Side-chain substitutions in a nanobody against a TorD family chaperone

The target is a cytoplasmic chaperone of the TorD family from Desulfovibrionaceae. The site is a largely helical surface, bordered by a short strand and adjoining loop residues, that mixes nonpolar and charged side chains.

Target sequence: MTDKNTNTPTSEEENLDQVCLLNCIELCAIIFRGINPEECAALLDEGLPELATLSTESLQSLSGPLKDLQTSYPDVTDTFCAELESEYVRLFINSRDGIVAPLYESCYEPGSGRVMGESHVTMSKLLEEAGLAPTGEQASEPMDHLCIELEYLYVLLANGWGGNDEDSLKQARAFAAQKMVWVRKFNEKLADSDAIKFYIAASELLIAMLEEVTSS

Starting nanobody sequence: QVQLVESGGGMVQPGGSLRLSCAASGFFFNLHDMHWVRRAPGKGPEWVSTIDSSGSTTYYADSVKGRFTISRDNAKNTLYLQMNSLKPEDTALYYCAKNGLVIRLPDGGFDYWGQGTQVTVSS

Computed backbone of the complex, before any changes:
Amino acid sequence: MTDKNTNTPTSEEENLDQVCLLNCIELCAIIFRGINPEECAALLDEGLPELATLSTESLQSLSGPLKDLQTSYPDVTDTFCAELESEYVRLFINSRDGIVAPLYESCYEPGSGRVMGESHVTMSKLLEEAGLAPTGEQASEPMDHLCIELEYLYVLLANGWGGNDEDSLKQARAFAAQKMVWVRKFNEKLADSDAIKFYIAASELLIAMLEEVTSS
Amino acid sequence: QVQLVESGGGMVQPGGSLRLSCAASGFFFNLHDMHWVRRAPGKGPEWVSTIDSSGSTTYYADSVKGRFTISRDNAKNTLYLQMNSLKPEDTALYYCAKNGLVIRLPDGGFDYWGQGTQVTVSS
Repeated sequence: MTDKNTNTPTSEEENLDQVCLLNCIELCAIIFRGINPEECAALLDEGLPELATLSTESLQSLSGPLKDLQTSYPDVTDTFCAELESEYVRLFINSRDGIVAPLYESCYEPGSGRVMGESHVTMSKLLEEAGLAPTGEQASEPMDHLCIELEYLYVLLANGWGGNDEDSLKQARAFAAQKMVWVRKFNEKLADSDAIKFYIAASELLIAMLEEVTSS
Repeated sequence: QVQLVESGGGMVQPGGSLRLSCAASGFFFNLHDMHWVRRAPGKGPEWVSTIDSSGSTTYYADSVKGRFTISRDNAKNTLYLQMNSLKPEDTALYYCAKNGLVIRLPDGGFDYWGQGTQVTVSS
């Protein structure tokens, strides 16, 4: 077993920034995977407010987007959590007028419009090289699903910082800056739609987070 | 960064009890299933127990059922393993572990592990 917790000195400010950024990536992955009703209060009444507070002290570029997301929803109730799930399905999974904003990189490739394009093949190779595979509901998804790309980015950053692996950090920056650029078009589709404020604010956080990774 | 810090190990006689703790930070603890895994000397990792994110559903390896109890305190970001009726074959380095939300190591491994806490059961 490889020990990734070797104590290499890092400043407390850098550690807090790294925790904040990793938590933002995780938050986006939870949101765009679909928040189960039983997870809703734990995320929206506890996790997100704590992260928003942390960001005011550690990674201020994300504090605005986190606050916008925090204020985008009312008091958390079972009814509201169910509405979030219904909106998730309408926006990202199935709609009578077509999917509002597809969650796959290949859907934003020039001249493609098909799932499982070059982005899927590239992601499959990256996961295989890292010894990773999707699980649960994502096991049947194309490999270029937003949540798979987000968690791959998370793994690169966590391994890079935890193991002082500069190659992983370099790959994370390139992945965010180059491979995940399609997320800007995803954000535009949501912003131009009738999406509820929560999902628009979450996509704005996603953009801000990717910019932070790129500049790190 | 994800940190998992185990404690509470030690040396006990057969039939004894120990309570392990795992302090977690750097991720949304209350949204993750959490796991205990052990590694006996010269052996690969062995899954021991899992608890779901809410703490309402627990799973155990057959070798520990009825003797071990997993629990969590989401307010304190802490995972626990109460080990009773300990046997010499329970001797191992015990780790708390988490996996990712949507991707995992293909062989059922866990992406994040603590440093472990040693449990030794001998007379």

All structures and changes in binding described here are computed predictions, unconfirmed by measurement. Residues are numbered sequentially along each chain, not by an antibody scheme. Every mutation is in the binder, and each design is compared with the parent sequence, meaning the best design up to that point.

1. The first design combines p.Phe28Val and p.Arg104Ile. In CDR1, Phe28 rests against target Asn23, Glu26, Leu27 and Gly47; in CDR3, Arg104 pairs its backbone with target Ala133 and touches Thr135. The variant is predicted to bind the target worse. It cannot be placed reliably on the target, so contacts offer no explanation.

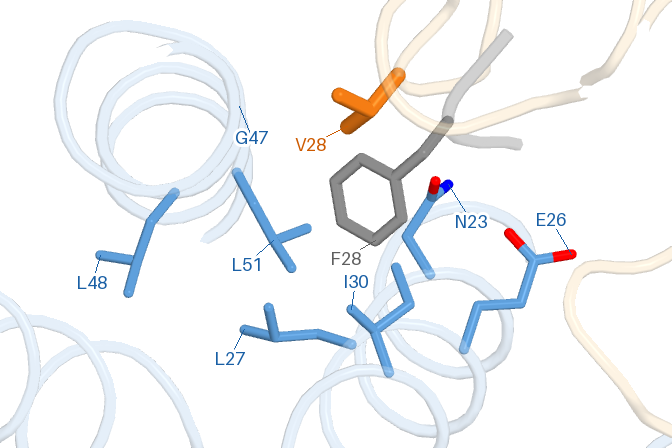
The p.Phe28Val site near target Asn23, Glu26 and Leu27, with the old side chain in gray, the new one in orange and target residues in blue. Throughout, dashed lines are the polar contacts of just the one model drawn; the text goes by what most predictions agree on, which may be fewer bonds.

2. This design pairs p.Phe28Gln with p.Val102Gln. Phe28 lies by target Leu27, while Val102 in CDR3 contacts target Arg33, Gln138, Cys147, Ile148 and Glu151. For the binder carrying both, predicted association is strongly disfavored relative to the parent sequence. Again no dependable pose emerges. Burying polar amides in place of nonpolar groups may be costly, but the two effects cannot be separated.

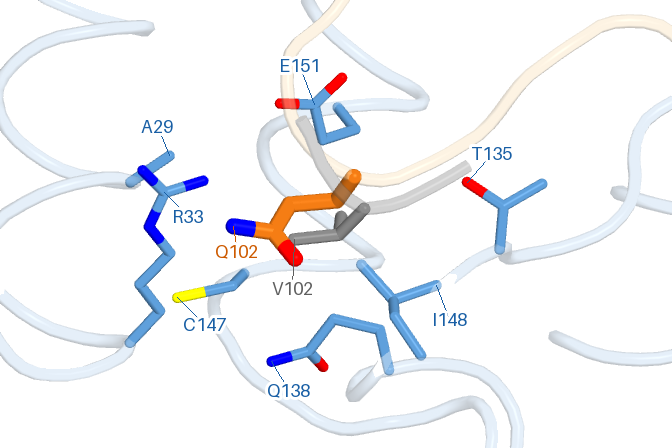
The p.Val102Gln site with target Arg33, Cys147, Ile148 and Glu151.

3. The mutation p.Val102Tyr replaces the same valine, whose backbone hydrogen-bonds to target Thr135 and Glu151. This binder is expected to bind about as strongly as the parent sequence, which is retained. Tyrosine keeps those bonds and the same neighbors, suggesting that there is room for a ring but little to gain from one.

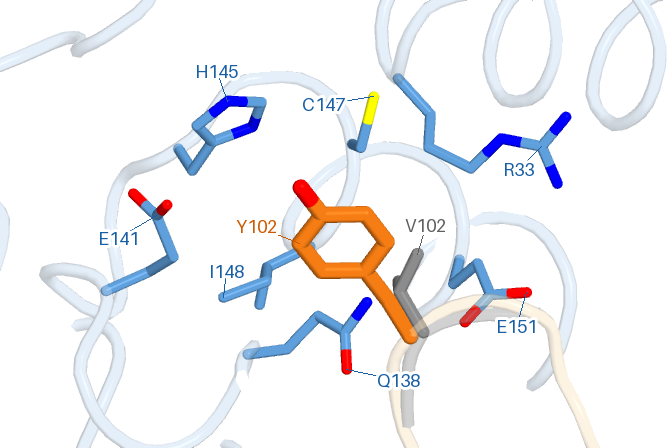
The p.Val102Tyr site with target Arg33, Gln138, Cys147 and Ile148.

4. In CDR1, p.Leu31Phe changes a leucine that contacts target Ile30, Glu39 and Leu43. With this mutation, computed association improves greatly, and the design becomes the parent sequence. Phenylalanine meets the same residues, so its broader ring probably covers this helical patch more fully. The gain comes despite lost contacts at binder Gln1, Val2 and Asn30.

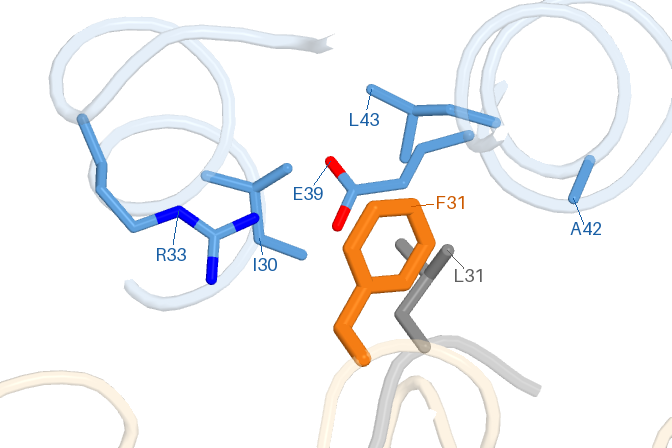
The p.Leu31Phe site with target Ile30, Glu39 and Leu43.

5. In CDR3, p.Pro106Ser replaces a proline lying against target Gly131 and Leu132. The variant is predicted to bind the target far better and is carried forward. Serine stays against target Leu132 and hydrogen-bonds to the Gly131 backbone through both its main chain and its hydroxyl. Proline lacks an amide hydrogen and restricts the chain, so removing it plausibly permits the backbone pairing.

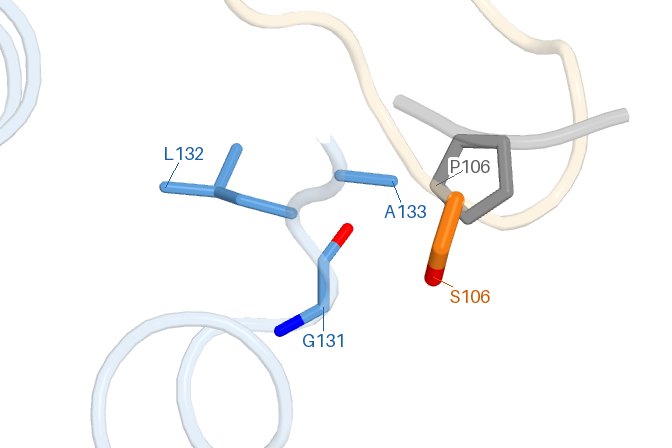
The p.Pro106Ser site with target Gly131, Leu132 and Ala133.

6. The mutation p.Asn30Met alters a CDR1 residue that only grazes target Ala42. For this binder, modelled association is on par with the parent sequence, and asparagine stays. Methionine makes fuller contact with target Ala42, but this small patch apparently contributes little.

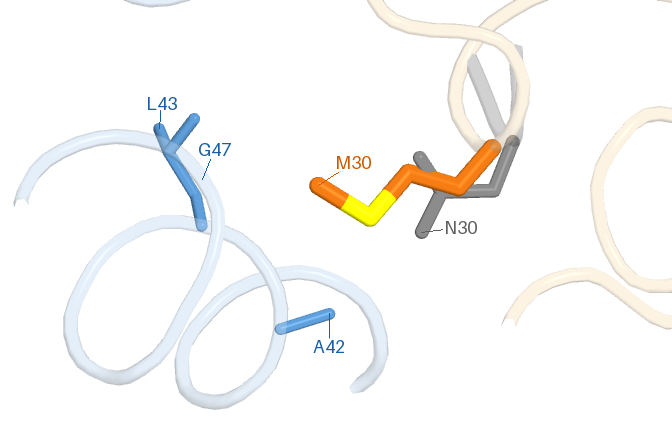
The p.Asn30Met site with target Ala42, Leu43 and Gly47.

7. The mutation p.Val102Gly removes a side chain seated among target Gln138, Cys147, Ile148 and Glu151. This binder is computed to bind much more weakly than the parent sequence. Glycine merely brushes target Glu151, its backbone hydrogen bonds are lost, and the pose shifts, drawing binder Leu101 away from target Ala29 and Ile30. The valine probably both fills space and steadies the loop.

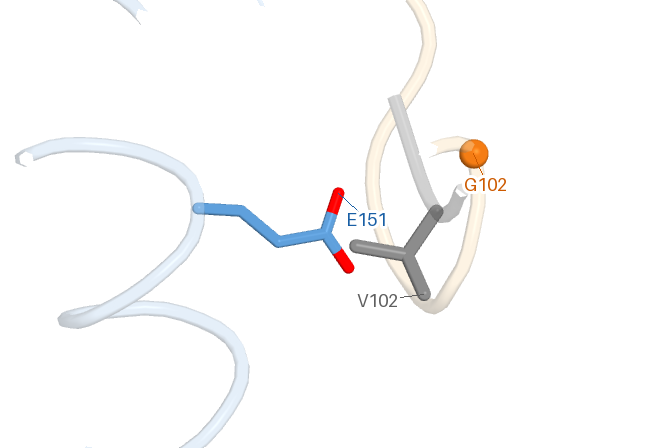
The p.Val102Gly site with target Glu151, the old binder superimposed on the new pose.

8. Here p.Phe31Leu accompanies p.Ser106Asp. Phe31 covers target Ile30, Glu39 and Leu43, and Ser106 bonds to target Gly131. With both mutations, predicted association deteriorates sharply. Leucine loses touch with target Leu43, while aspartate keeps the backbone pairing but lacks the side-chain bond. Design 4 suggests that the return to leucine is costly, leaving the share due to aspartate uncertain.

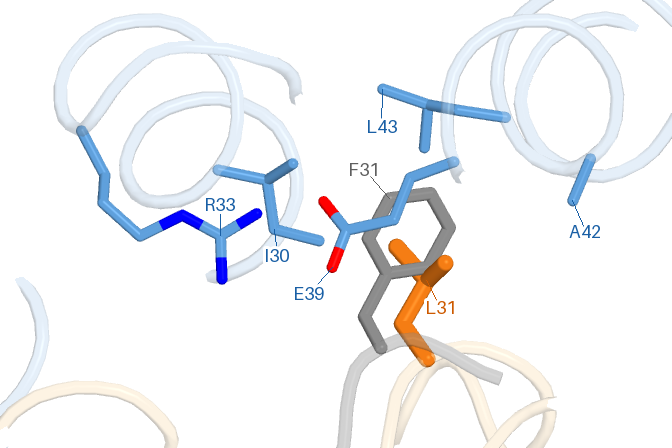
The p.Phe31Leu site with target Ile30, Glu39 and Leu43.

9. In CDR3, p.Leu101Arg replaces a leucine adjoining target Ala29 and Ile30. The variant is predicted to bind about as well and is not adopted. Arginine retains contact with target Ile30 and the backbone hydrogen bond to Glu151. Its long aliphatic stem may stand in for leucine.

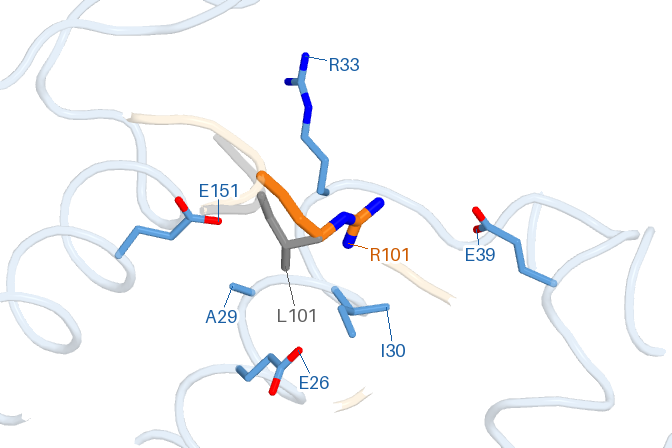
The p.Leu101Arg site with target Ala29, Ile30 and Glu151.

10. In CDR1, p.Phe27Ala removes a ring in marginal contact with target Asn23 and Glu26. For the binder carrying it, computed association is disfavored relative to the parent sequence. Alanine meets target Gly47, and binder Phe28 loses its backbone hydrogen bond to target Glu26. The ring may therefore help shape the loop despite its slight direct contact.

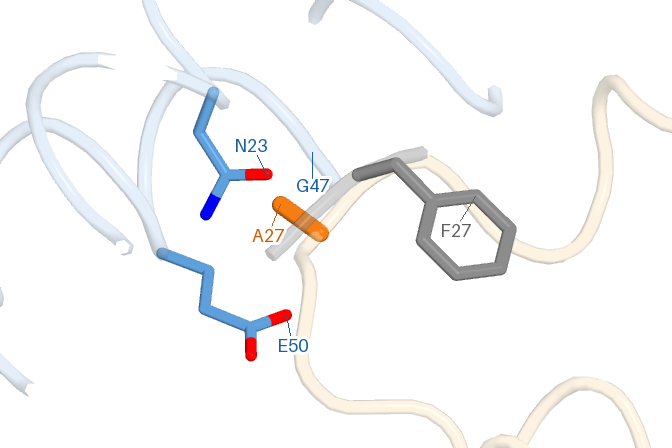
The p.Phe27Ala site with target Asn23, Gly47 and Glu50, the old binder superimposed on the new pose.

11. The mutation p.Val102Lys exchanges the valine beside target Gln138, Cys147, Ile148 and Glu151. This binder is expected to bind far more weakly than the parent sequence. Lysine preserves the backbone bonds and lies along target Arg33 and Cys147, but no longer fits against Ile148 or Glu151. Since bulky tyrosine is tolerated, the likelier problem is a partly buried positive charge near target Arg33.

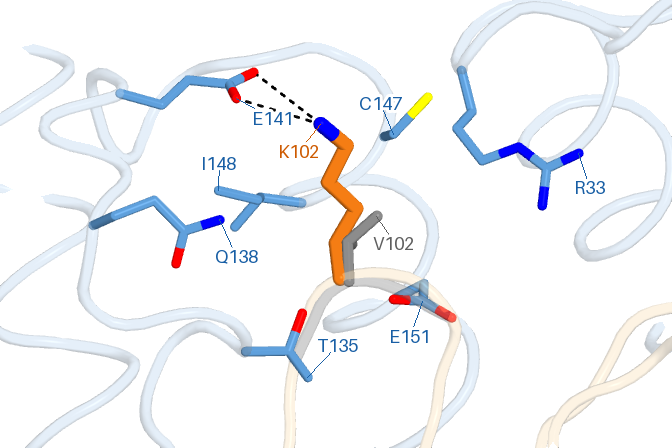
The p.Val102Lys site with target Arg33, Cys147, Ile148 and Glu151.

12. This design joins p.Phe27His to p.Leu101Ile. Phe27 skims target Asn23 and Glu26, and Leu101 contacts target Ala29 and Ile30. With the pair, modelled association deteriorates. Histidine hydrogen-bonds to target Glu50 and isoleucine adds contact with target Arg33 and Glu151, so extra contacts alone are a poor guide. As in design 10, binder Phe28 loses its bond to target Glu26, a possible cause, although neither mutation is isolated.

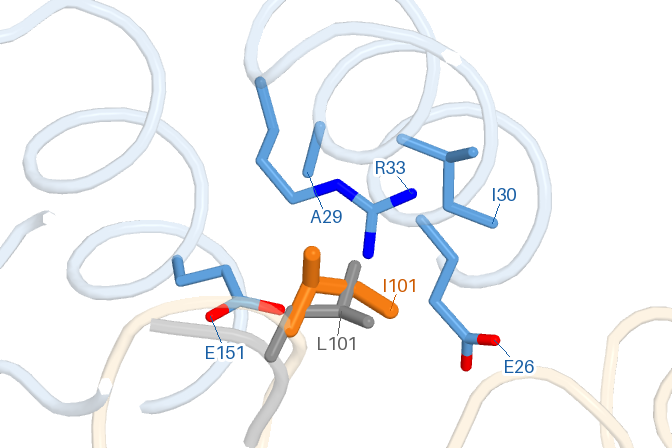
The p.Leu101Ile site with target Ala29, Ile30, Arg33 and Glu151.

13. Within CDR3, p.Ile103Leu is combined with p.Asp111Leu. Ile103 contacts target Leu132, Ile148 and Glu151, whereas Asp111 scarcely reaches target Leu132. The variant is predicted to bind the target better and becomes the parent sequence. Leu103 now lies against target Leu127, Glu151 and Tyr152, and Leu111 covers target Leu132. A better fit at 103, a nonpolar replacement for the carboxylate at 111, or both could be responsible.

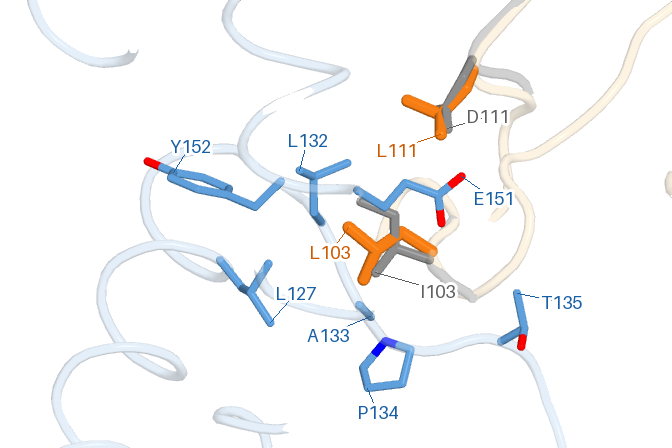
The p.Ile103Leu and p.Asp111Leu sites with target Leu127, Leu132, Glu151 and Tyr152.

14. Next, p.Phe31Leu is paired with p.Leu111Phe. Phe31 sits on target Ile30, Glu39 and Leu43, and Leu111 on target Leu132. For this binder, predicted association is disfavored relative to the parent sequence. Both positions keep their partners and Phe111 also reaches target Val155, while binder Leu103 loses target Tyr152. The smaller side chain at 31 is a plausible cause given design 4, but the effect of Phe111 is unresolved.

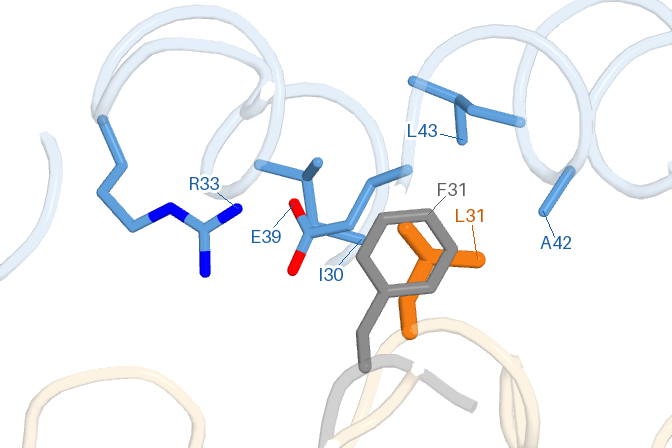
The p.Phe31Leu site with target Ile30, Glu39, Ala42 and Leu43.

15. The mutation p.Asn30Met recurs in the current parent sequence, where Asn30 still makes only glancing contact with target Ala42. This binder is computed to bind about as strongly and is not kept. Methionine touches target Glu39 and Ala42, again suggesting that added contact here matters little.

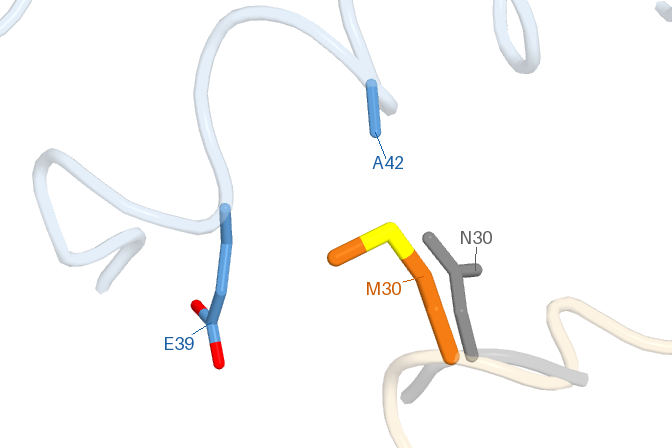
The p.Asn30Met site with target Glu39 and Ala42.

16. The mutation p.Phe31Met replaces the ring over target Ile30, Glu39 and Leu43. With it, predicted association seems to hold, and the parent sequence is unchanged. Methionine reaches those residues and target Ala42 too. Sufficient nonpolar reach may thus matter more than aromaticity.

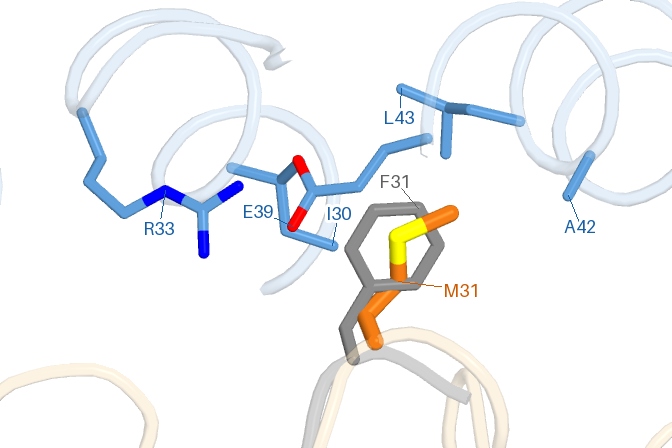
The p.Phe31Met site with target Ile30, Glu39, Ala42 and Leu43.

17. This design combines p.Phe28Gln and p.Leu103Phe. Phe28 spans target Asn23, Glu26, Leu27, Ile30 and Gly47, and Leu103 meets target Leu127, Glu151 and Tyr152. The variant is predicted to bind the target worse. Glutamine retains only target Glu26 and Ile30, whereas Phe103 adds target Leu132 and Ile148. Reduced coverage at 28 would fit designs 1 and 2, though that position is never changed alone.

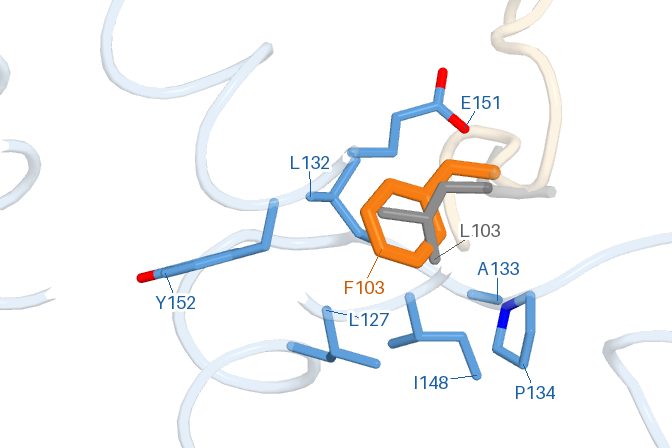
The p.Leu103Phe site with target Leu127, Leu132, Ile148 and Tyr152.

18. In CDR3, p.Leu105Pro accompanies p.Ser106Ala. Leu105 lightly touches target Gly131 and Leu132, and Ser106 bonds to target Gly131 through backbone and hydroxyl. For the binder carrying both, computed association is on par with the parent sequence, which stands. Pro105 remains peripheral, and Ala106 keeps the backbone pairing while touching target Gly131 and Leu132. The hydroxyl appears dispensable, unless the mutations offset each other.

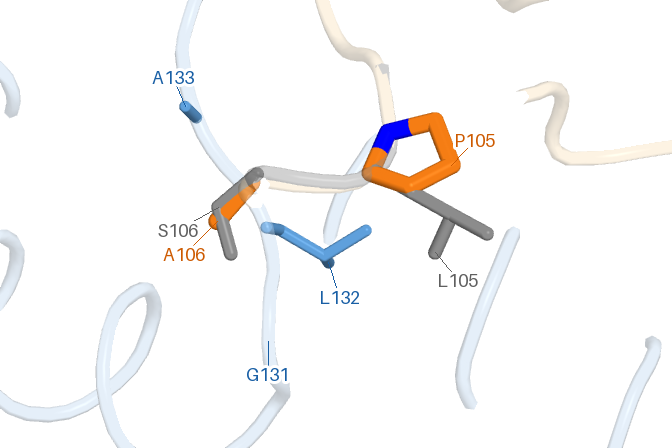
The p.Ser106Ala and p.Leu105Pro sites with target Gly131, Leu132 and Ala133.

The best overall is design 13, which carries p.Leu31Phe, p.Ile103Leu, p.Pro106Ser and p.Asp111Leu. It is predicted to bind far better than the starting nanobody, and its interface is modelled with confidence.

Final sequence: QVQLVESGGGMVQPGGSLRLSCAASGFFFNFHDMHWVRRAPGKGPEWVSTIDSSGSTTYYADSVKGRFTISRDNAKNTLYLQMNSLKPEDTALYYCAKNGLVLRLSDGGFLYWGQGTQVTVSS

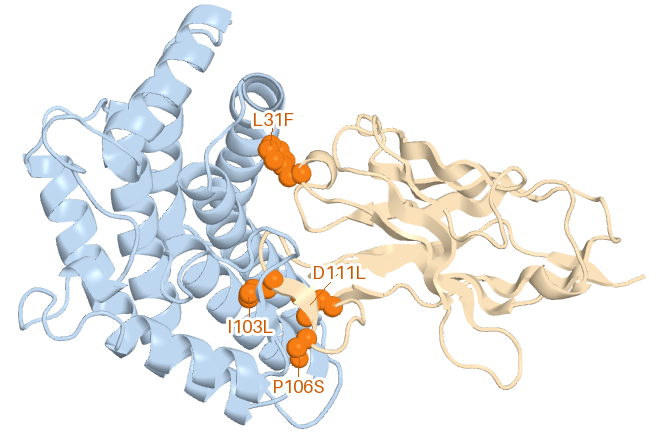
The whole final complex, with the target in pale blue, the binder in pale orange and side chains that differ from the start as orange spheres.

The predictions favor a CDR1 that covers the target helices with large nonpolar side chains: phenylalanine or methionine at binder position 31, and probably phenylalanine at 28. Binder His32 and the Phe28 backbone hydrogen-bond to target Glu26, and keeping binder Phe27 may support that arrangement.

In CDR3, they favor a backbone able to hydrogen-bond to target Gly131, Ala133, Thr135 and Glu151. Binder position 102 suits valine or tyrosine, 106 suits serine or apparently alanine, and leucines at 103 and 111 are favored as a pair. Positions 30 and 101 tolerate methionine and arginine, respectively, without predicted gain. The predictions argue against glycine or lysine at 102, proline at 106, leucine at 31 and alanine at 27, and, less certainly, against smaller or polar side chains at 28.